# Fitting a helical minibinder to a GreA/GreB family elongation factor

The surface covered by the binder lay on a GreA/GreB family elongation factor from Glaciecola. It comprised a hydrophobic patch formed largely by strands, a rim of loops and charged side chains, and a neighbouring helix. All structures and binding outcomes described here came from computation, and none was measured in an experiment.

Target sequence, possibly one domain of the protein: MQYKKNLIDHLILELEQAYQAALTEAKRAYSTSTDKANVAENKYDTLALEAAYLAEGQAKRAAQCLADLKATRTLEARDYSPGDAIAVGALIILEDEHEKSLSLFLAPVAGGLKFVVEERAIMVITPSSPLGRHLLGKFVDDEFEFTVGSRKKNYLISDIV

Starting binder, 80 residues forming two helices: SSEEEAQLMWSAAYLQYRIELLEEERANALRALGREARRLGMPESIFQKKVRRANAFYDGEIGKLERELADTERKLKALD

A model of the two together, with the target as the first chain:
């Protein structure tokens, strides 16, 4: 329980940093698009400006980062019991073919993020990501094969916390 | 190590997935921009400038991921 709370707090810190970076980029792009040197373009700065901003993607990036941060702040550390299916909020322990343990955290957002909390390396996955699709709804003792290019690995789900 | 190989494989798969999502996002963004340009009677020169700006954003974002993917693939090859 406490480890998952620390993990979620660390994830929030990472997302706060990503949001601030995205916000800075969006503000810079907005300043460029409203530059008075583009007077002819500025007469089309009406209700459509927000749609054009979304089409350029930088404001959308910042809005997505903020939504991710909000979703993670409301994420509850949940206890898992034997027999529970993997769902969002699970800390998943895999064993590879050499019985090495690997740790994944299933979050609603921030897939692919990697960090270390209390000397354990964690990779964040989401339900729609490549690993998440293999894991969502699975149980302890389930197995799956994961393939990237010509590399194949078999994994056992040894624990869900 | 097998742990390092697993993490690199997972990262590579995730990066490929992110690139695919960004290409889809770009296509959707350009379609939305086209609809708004027609609705507002936007001159073609202004529309094309906005299209170039949007594409420059996505080219930049995808390029970062492609470089990271290439680095990840090199690290995977080094483990062989």
């Amino acid at each position: 329980m406490q480890y998952k709370k620390n993990l979620i707090d660390h994830l929030i810190l990472e997302l706060e940093q990503a949001y601030q970076a995205a916000l800075t980029e969006a503000k810079r792009a907005y300043s460029t698009s409203t530059d008075k040197a583009n007077v002819a373009e500025n007469k089309y700065d009406t209700l459509a400006l927000e749609a054009a901003y979304l089409a350029e993607g930088q404001a959308k990036r910042a809005a997505q980062c903020l939504a991710d941060l909000k979703a993670t702040r409301t994420l509850e550390a949940r206890d898992y019991s034997p027999g529970d299916a993997i769902a969002v909020g699970a800390l998943i322990i895999l064993e590879d073919e050499h019985e090495k343990s690997l740790s994944l955290f299933l979050a609603p957002v921030a897939g692919g993020l990697k960090f270390v909390v209390e000397e354990r390396a964690i990779m964040v996955i989401t339900p729609s990501s490549p690993l998440g699709r293999h894991l969502l709804g699975k149980f302890v003792d389930d197995e799956f094969e994961f393939t990237v290019g010509s590399r194949k690995k078999n994994y056992l789900i040894s624990d869900i916390v | 190590s097998s742990e390092e190989e697993a993490q690199l494989m997972w990262s590579a798969a995730y990066l490929q997935y992110r690139i695919e999502l960004l290409e889809e996002e770009r296509a959707n963004a350009l379609r939305a921009l086209g609809r708004e340009a027609r609705r507002l009677g936007m001159p073609e020169s202004i529309f094309q400038k906005k299209v170039r700006r949007a594409n420059a954003f996505y080219d930049g974002e995808i390029g970062k991921l492609e470089r990271e993917l290439a680095d990840t693939e090199r690290k995977l090859k080094a483990l062989d």

Each trial made substitutions in the baseline, meaning the best binder so far.

## The hydrophobic patch and outlying positions

Trial 1 made p.Ala29Leu + p.Lys77Glu. Ala29 had no steady target contact, and Lys77 only grazed target Arg151. The variant was predicted to bind worse. It could not be placed confidently on the target, so contacts offered no explanation.

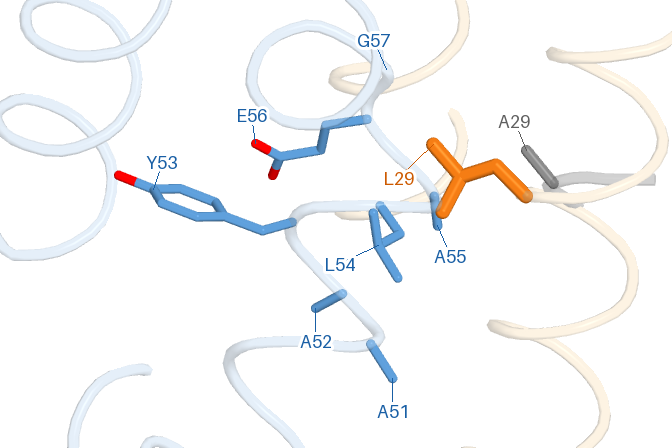
The p.Ala29Leu variant is laid onto the earlier pose near target residues Ala51 to Gly57, with the old side chain gray, the new one orange and the target residues blue. Here and below, any dashes link polar atoms that lie close in one sampled model; some don't hold up in repeat predictions, and the text doesn't count them.

Trial 2 combined p.Trp10Phe + p.Ala56Tyr. Trp10, in the first helix, lay against target Leu94, Leu102, Leu104, Met123, Leu131 and Phe146 and hydrogen-bonded to Tyr155; Ala56 had no steady partner. Predicted to bind better, this design became the baseline. Phe10 kept much of the packing without the hydrogen bond, Tyr56 stayed free, and binder Ala6 gained target Leu102 and Tyr155. The smaller ring may have seated the helix better, although neither substitution was tested alone.

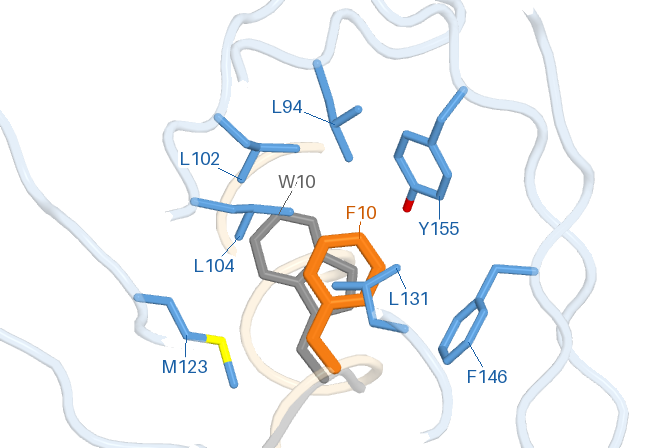
The p.Trp10Phe site is shown among target residues including Leu94, Met123, Phe146 and Tyr155.

Trial 3 introduced p.Phe10Leu + p.Leu40Tyr. Phe10 occupied the hydrophobic patch, while Leu40 touched target Tyr44 and Leu47. Predicted binding was worse. The pose shifted, Leu10 lacked the contacts with target Leu94 and Tyr155, and Tyr40 found no steady partner. Lost packing at either site could have been responsible.

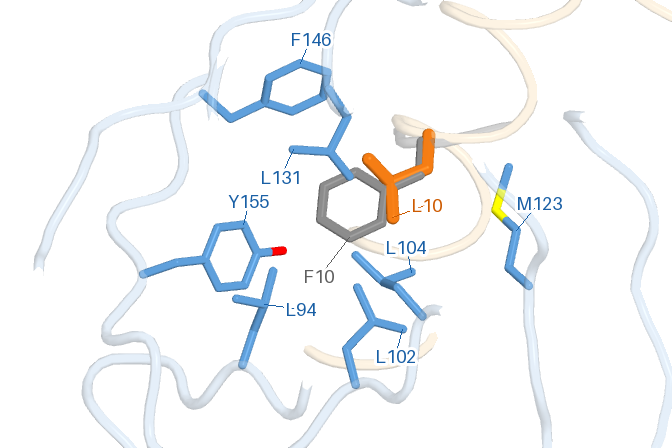
Target Leu94, Leu102, Met123, Phe146 and Tyr155 surround p.Phe10Leu.

## The target's helical face

Trial 4 made p.Arg53Ala in the second helix, where Arg53 formed salt bridges with target Glu41 and Glu56. The variant was predicted to bind better and was carried forward. In a shifted pose, Ala53 met target Leu49 and Glu50, binder Ala54 and Phe57 reached target Tyr53, and several contacts with target Tyr44 disappeared. Removing the long side chain probably let the helices pack closely, outweighing the lost salt bridges.

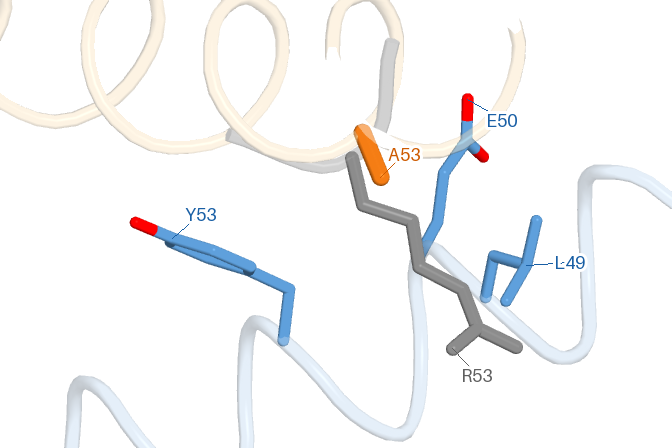
The p.Arg53Ala site appears with target Leu49, Glu50 and Tyr53, the old binder laid onto the new pose.

## Around the rim

Trial 5 paired p.Glu3Trp + p.Ser11Tyr. Glu3 rested on target Lys100, and Ser11 hydrogen-bonded to target Lys114. The pair was predicted to bind worse. Trp3 reached target Leu102, Ala121 and the Ser101 backbone, while Tyr11 met target Gly112 and Met123. These gains perhaps failed to repay the lost hydrogen bond and altered packing around binder Phe10.

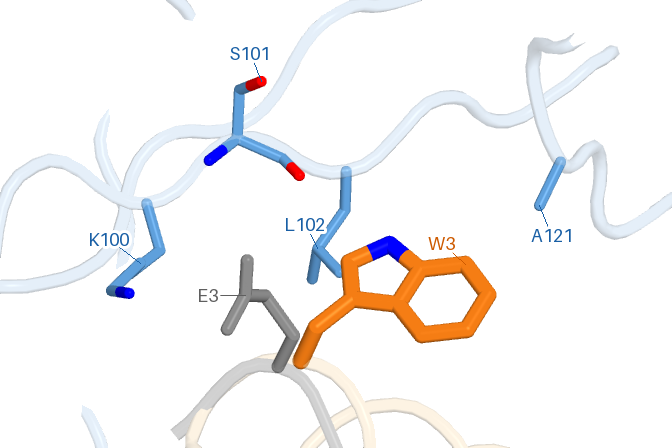
Target Lys100, Ser101, Leu102 and Ala121 are drawn around p.Glu3Trp.

Trial 6 tested p.Thr72Ile at a second-helix position lacking steady target contact. Predicted binding was essentially unchanged. Ile72 also stayed clear of the target, presumably leaving its added hydrophobicity unused, and the baseline stood.

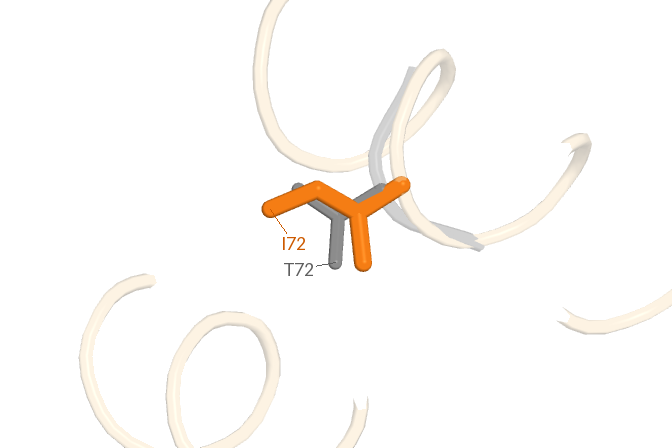
The p.Thr72Ile site is shown with no target residue near enough to draw.

Trial 7 made p.Ser11Leu + p.Lys49Tyr. Ser11 hydrogen-bonded to target Lys114, and Lys49 brushed target Tyr44, Thr46 and Leu49. The variant was predicted to bind about equally well and was not kept. Tyr49 packed against target Leu49, while Leu11 only skimmed target Gly112 and Met123. A small gain may have cancelled a small loss.

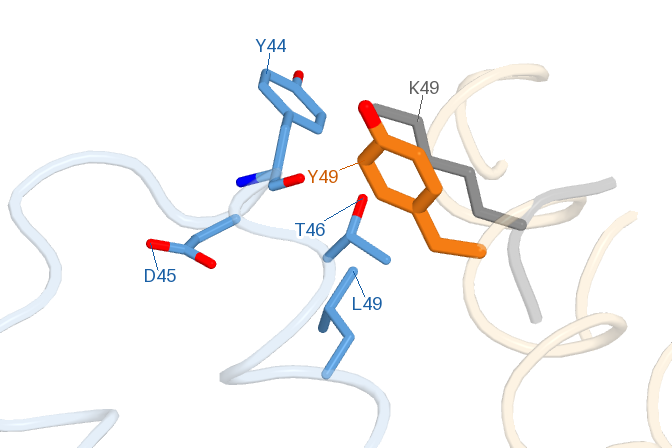
The view of p.Lys49Tyr includes target Tyr44, Asp45, Thr46 and Leu49.

Trial 8 combined p.Glu5Asp + p.Tyr14Met. Glu5 formed salt bridges with target Arg151 and Lys153; Tyr14 lay over target Gly111, Gly112 and Ser129, hydrogen-bonding to the Gly111 backbone. Binding was predicted to be worse. Asp5 kept both bridges, and Met14 added target Ile125 but lost the hydrogen bond. That loss was a plausible cause, though the shorter acid might also have mattered.

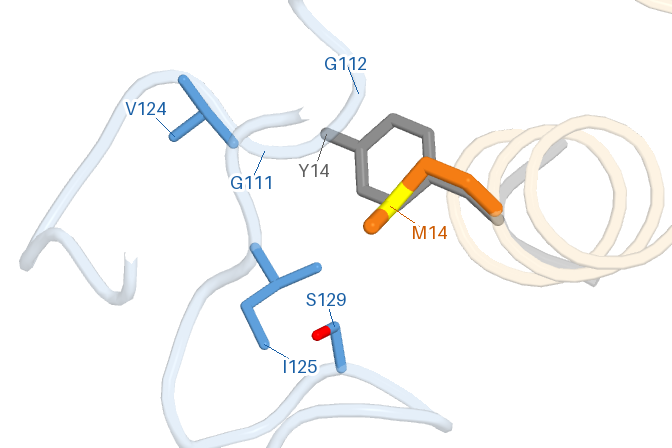
Target Gly111, Gly112, Ile125 and Ser129 appear beside p.Tyr14Met.

## The strand surface and its borders

Trial 9 introduced p.Gln7Trp + p.Ala12Val. Gln7 scarcely reached target Leu102 and Ala121, and Ala12 only grazed target Val148. This design was predicted to bind better and became the baseline. Trp7 spread across target Leu102, Leu104, Lys114, Ala121 and Met123, and Val12 settled against Val148. Together they probably buried enough nonpolar surface to outweigh the hydrogen bonds lost by binder Ser11 and Tyr17.

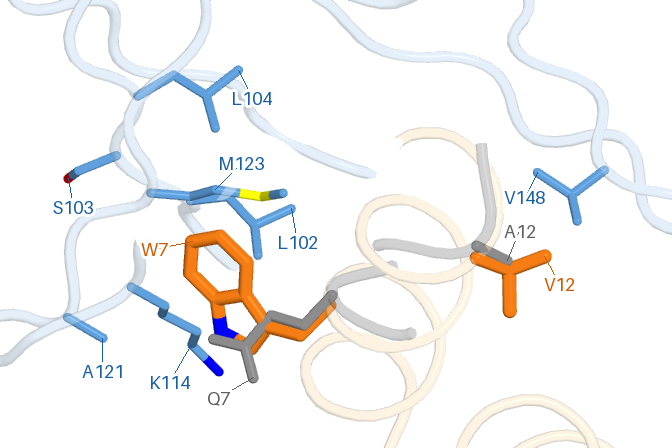
The p.Gln7Trp + p.Ala12Val pair is shown with target Leu102, Leu104, Lys114, Met123 and Val148.

Trial 10 made p.Ala13Trp + p.Lys49Asn. Ala13 sat against target Pro130 and Phe146, while Lys49 touched target Leu49 and hydrogen-bonded to the Tyr44 backbone. The variant was predicted to bind far worse. Trp13 added target Ser129 and Leu131, Asn49 traded its contacts for target Glu50, and binder Ala6 and Trp7 each lost a partner. The bulky ring may have levered the first helix out of place, although the lost hydrogen bond could have contributed.

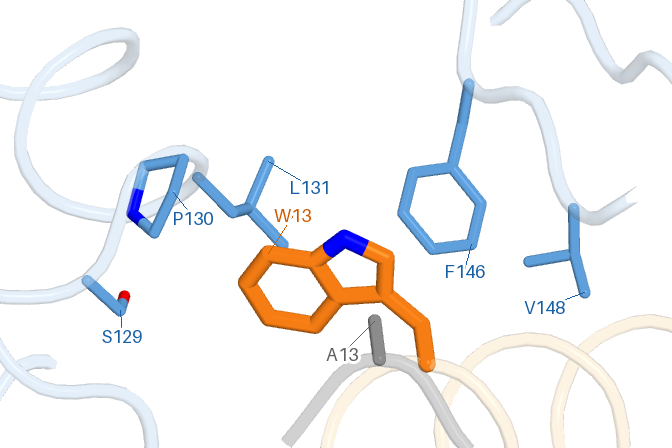
Target Ser129, Pro130, Leu131, Phe146 and Val148 frame p.Ala13Trp.

Trial 11 paired p.Ser2His + p.Tyr14Asp. Ser2 hydrogen-bonded to target Asp96 and touched His98, and Tyr14 covered the target's glycine loop. Worse binding was predicted. His2 bonded to target His98 instead, while Asp14 hardly reached the loop. As in trial 8, removing the tyrosine ring and its hydrogen bond was a likely but unisolated cause.

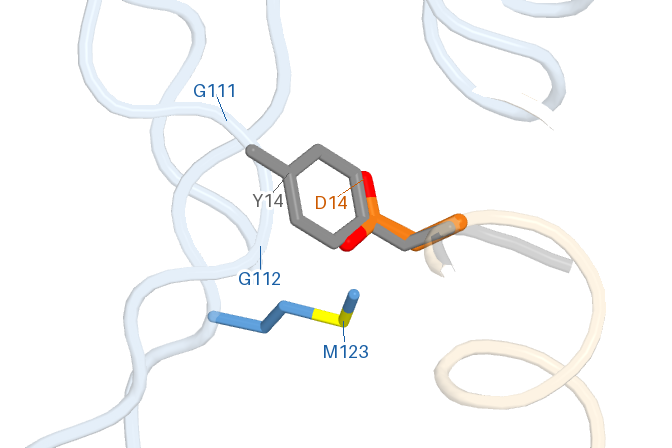
The p.Tyr14Asp site appears beside target Gly111, Gly112 and Met123.

Trial 12 tested p.Leu22Arg, where Leu22 lightly touched target Arg61. Predicted binding stayed about the same, and the baseline was retained. Arg22 lay against Arg61, so repulsion between like charges may have offset the extra packing.

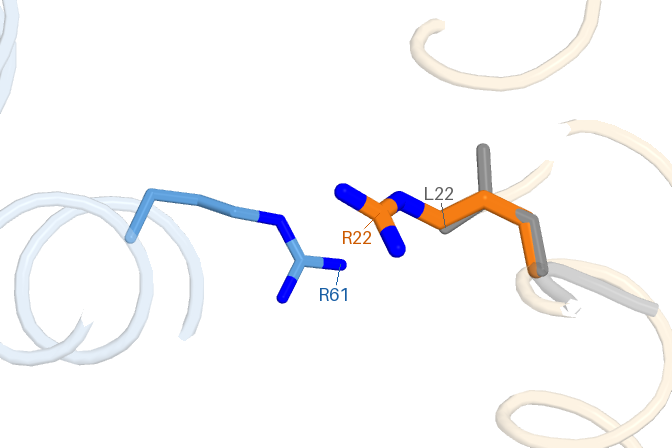
Target Arg61 is drawn next to p.Leu22Arg.

Trial 13 combined p.Glu3Ser + p.Phe10Met. Glu3 made only glancing contacts around target Lys100, whereas Phe10 nestled among target Leu102, Leu104, Met123, Leu131, Phe146 and Tyr155. The design was predicted to bind far worse. Ser3 remained marginal, Met10 lost target Leu104 and Phe146, and binder Ala13 left target Pro130. A flexible chain probably filled the patch less well than a ring, consistent with trial 3, though both trials carried a second substitution.

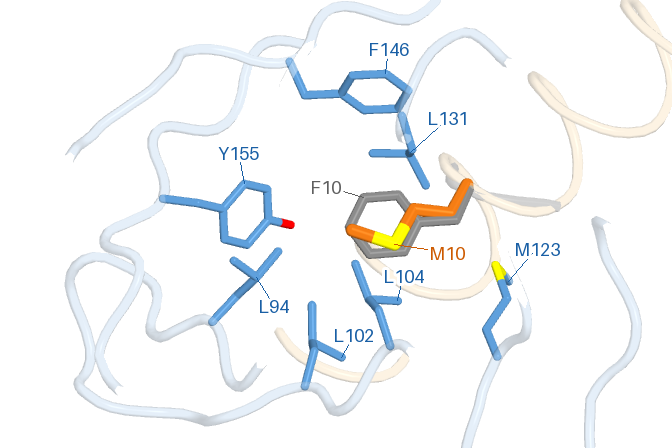
The view of p.Phe10Met includes target Leu104, Met123, Leu131, Phe146 and Tyr155.

## The helix-to-helix contact

Trial 14 made p.Phe57Leu. Phe57 lay across target Tyr53, Leu54, Gly57 and Arg61. The variant was predicted to bind much like the baseline and was not adopted. Leu57 retained only target Leu54, while binder Lys49 and Lys50 gained target Thr46 and Tyr53, respectively, perhaps in compensation.

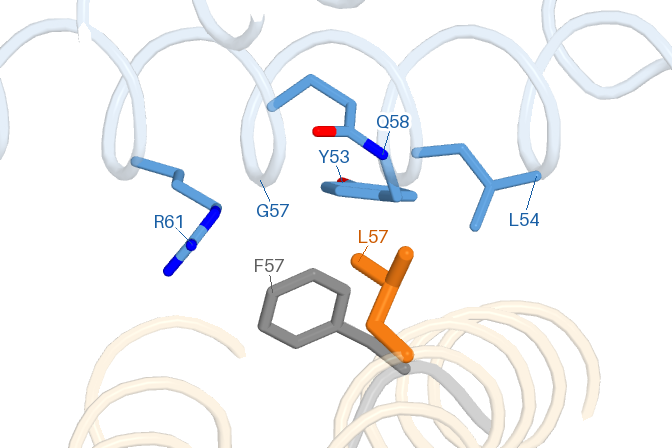
Target Tyr53, Leu54, Gly57, Gln58 and Arg61 accompany p.Phe57Leu.

## Beneath the binder's first helix

Trial 15 introduced p.Met9Glu + p.Ala13Glu. Met9 rested on target Val148, Arg151 and Lys153, and Ala13 on target Pro130 and Phe146. The pair was predicted to bind worse. Both glutamates kept those contacts, and Glu9 added salt bridges to Arg151 and Lys153, but binder Leu76 lost its backbone hydrogen bond to Arg151. Stripping water from acids beside nonpolar groups may have cost more than the bridges returned.

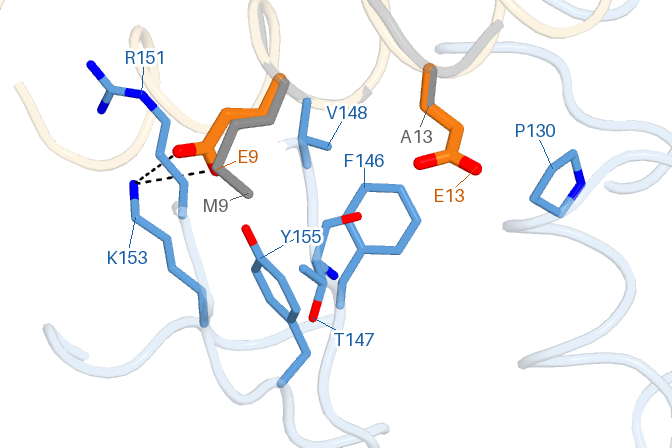
The p.Met9Glu + p.Ala13Glu pair appears with target Pro130, Phe146, Val148, Arg151 and Lys153.

Trial 16 made p.Ser2Trp + p.Trp7Arg. Ser2 engaged target Asp96 and His98, and Trp7 spanned the strands around target Met123. Predicted binding was worse. Trp2 made broad contact, including target Leu94, Lys100 and Tyr155, but Arg7 retained only target Leu102. Packing at the helix tip apparently could not replace that lost at position 7.

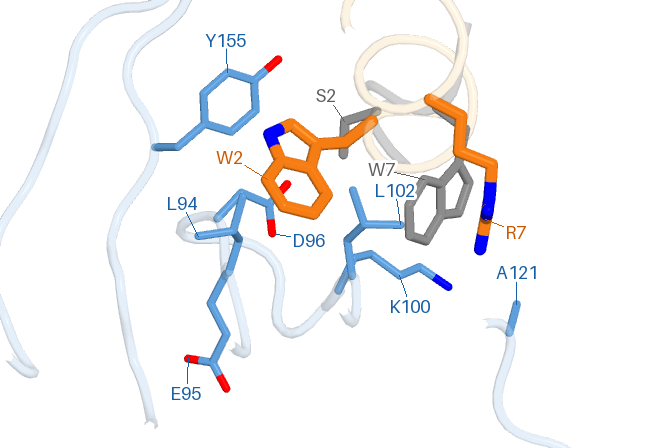
Target Leu94, Asp96, Lys100, Leu102 and Tyr155 are shown around p.Ser2Trp + p.Trp7Arg.

Trial 17 tested p.Ala6Val, where Ala6 touched target Leu102 and Tyr155. The variant was predicted to bind far worse. Val6 had the same partners, so contacts alone did not explain the result. A branched side chain may have crowded the site, and valine also favors helices less than alanine does.

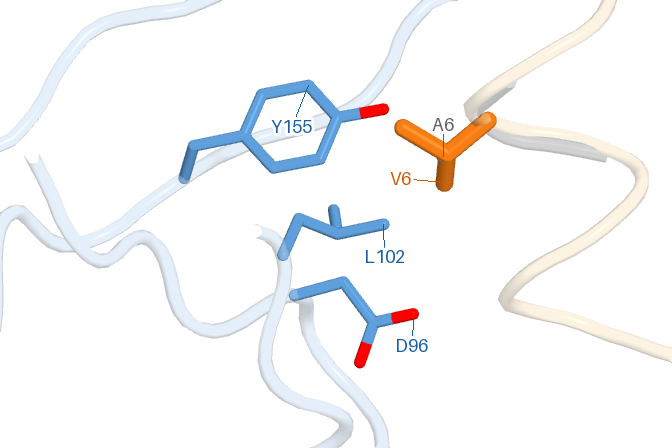
The p.Ala6Val site is shown with target Asp96, Leu102 and Tyr155.

## The whole interface

The best design was that of trial 9, carrying p.Gln7Trp + p.Trp10Phe + p.Ala12Val + p.Arg53Ala + p.Ala56Tyr. It was predicted to bind far better than the starting binder, with a confidently modelled interface.

Final sequence: SSEEEAWLMFSVAYLQYRIELLEEERANALRALGREARRLGMPESIFQKKVRAANYFYDGEIGKLERELADTERKLKALD

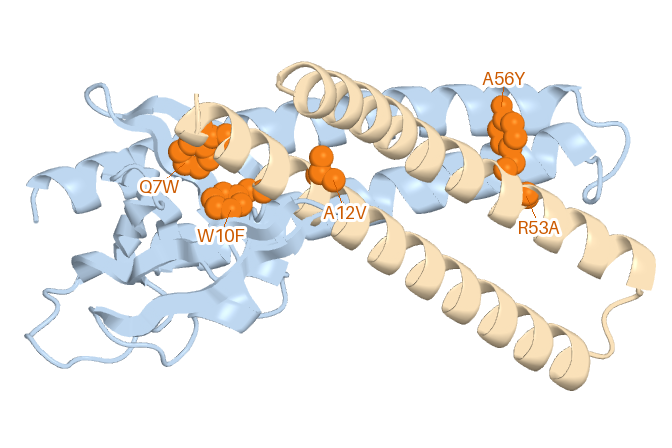
The final complex shows the target in pale blue and the binder in pale orange, with side chains differing from the start as orange spheres.

The predictions favored a first helix that placed large nonpolar side chains on the target's hydrophobic patch: binder Phe10 at its centre, Trp7 alongside, and Met9 and Val12 against target Val148. Binder Tyr14 covered the glycine loop, and Glu5 paired with target Arg151 and Lys153. Most of these preferences came from paired substitutions and remained inferences.

Small side chains were favored where the surfaces approached closely. Single substitutions supported alanine at binder positions 6 and 53, and paired ones suggested it at 13. Positions 22, 57 and 72 tolerated the replacements tried. The predictions argued against enlarging Ala6, adding bulk or charge at 13, keeping arginine at 53, or giving up the aromatic rings at 7, 10 and 14.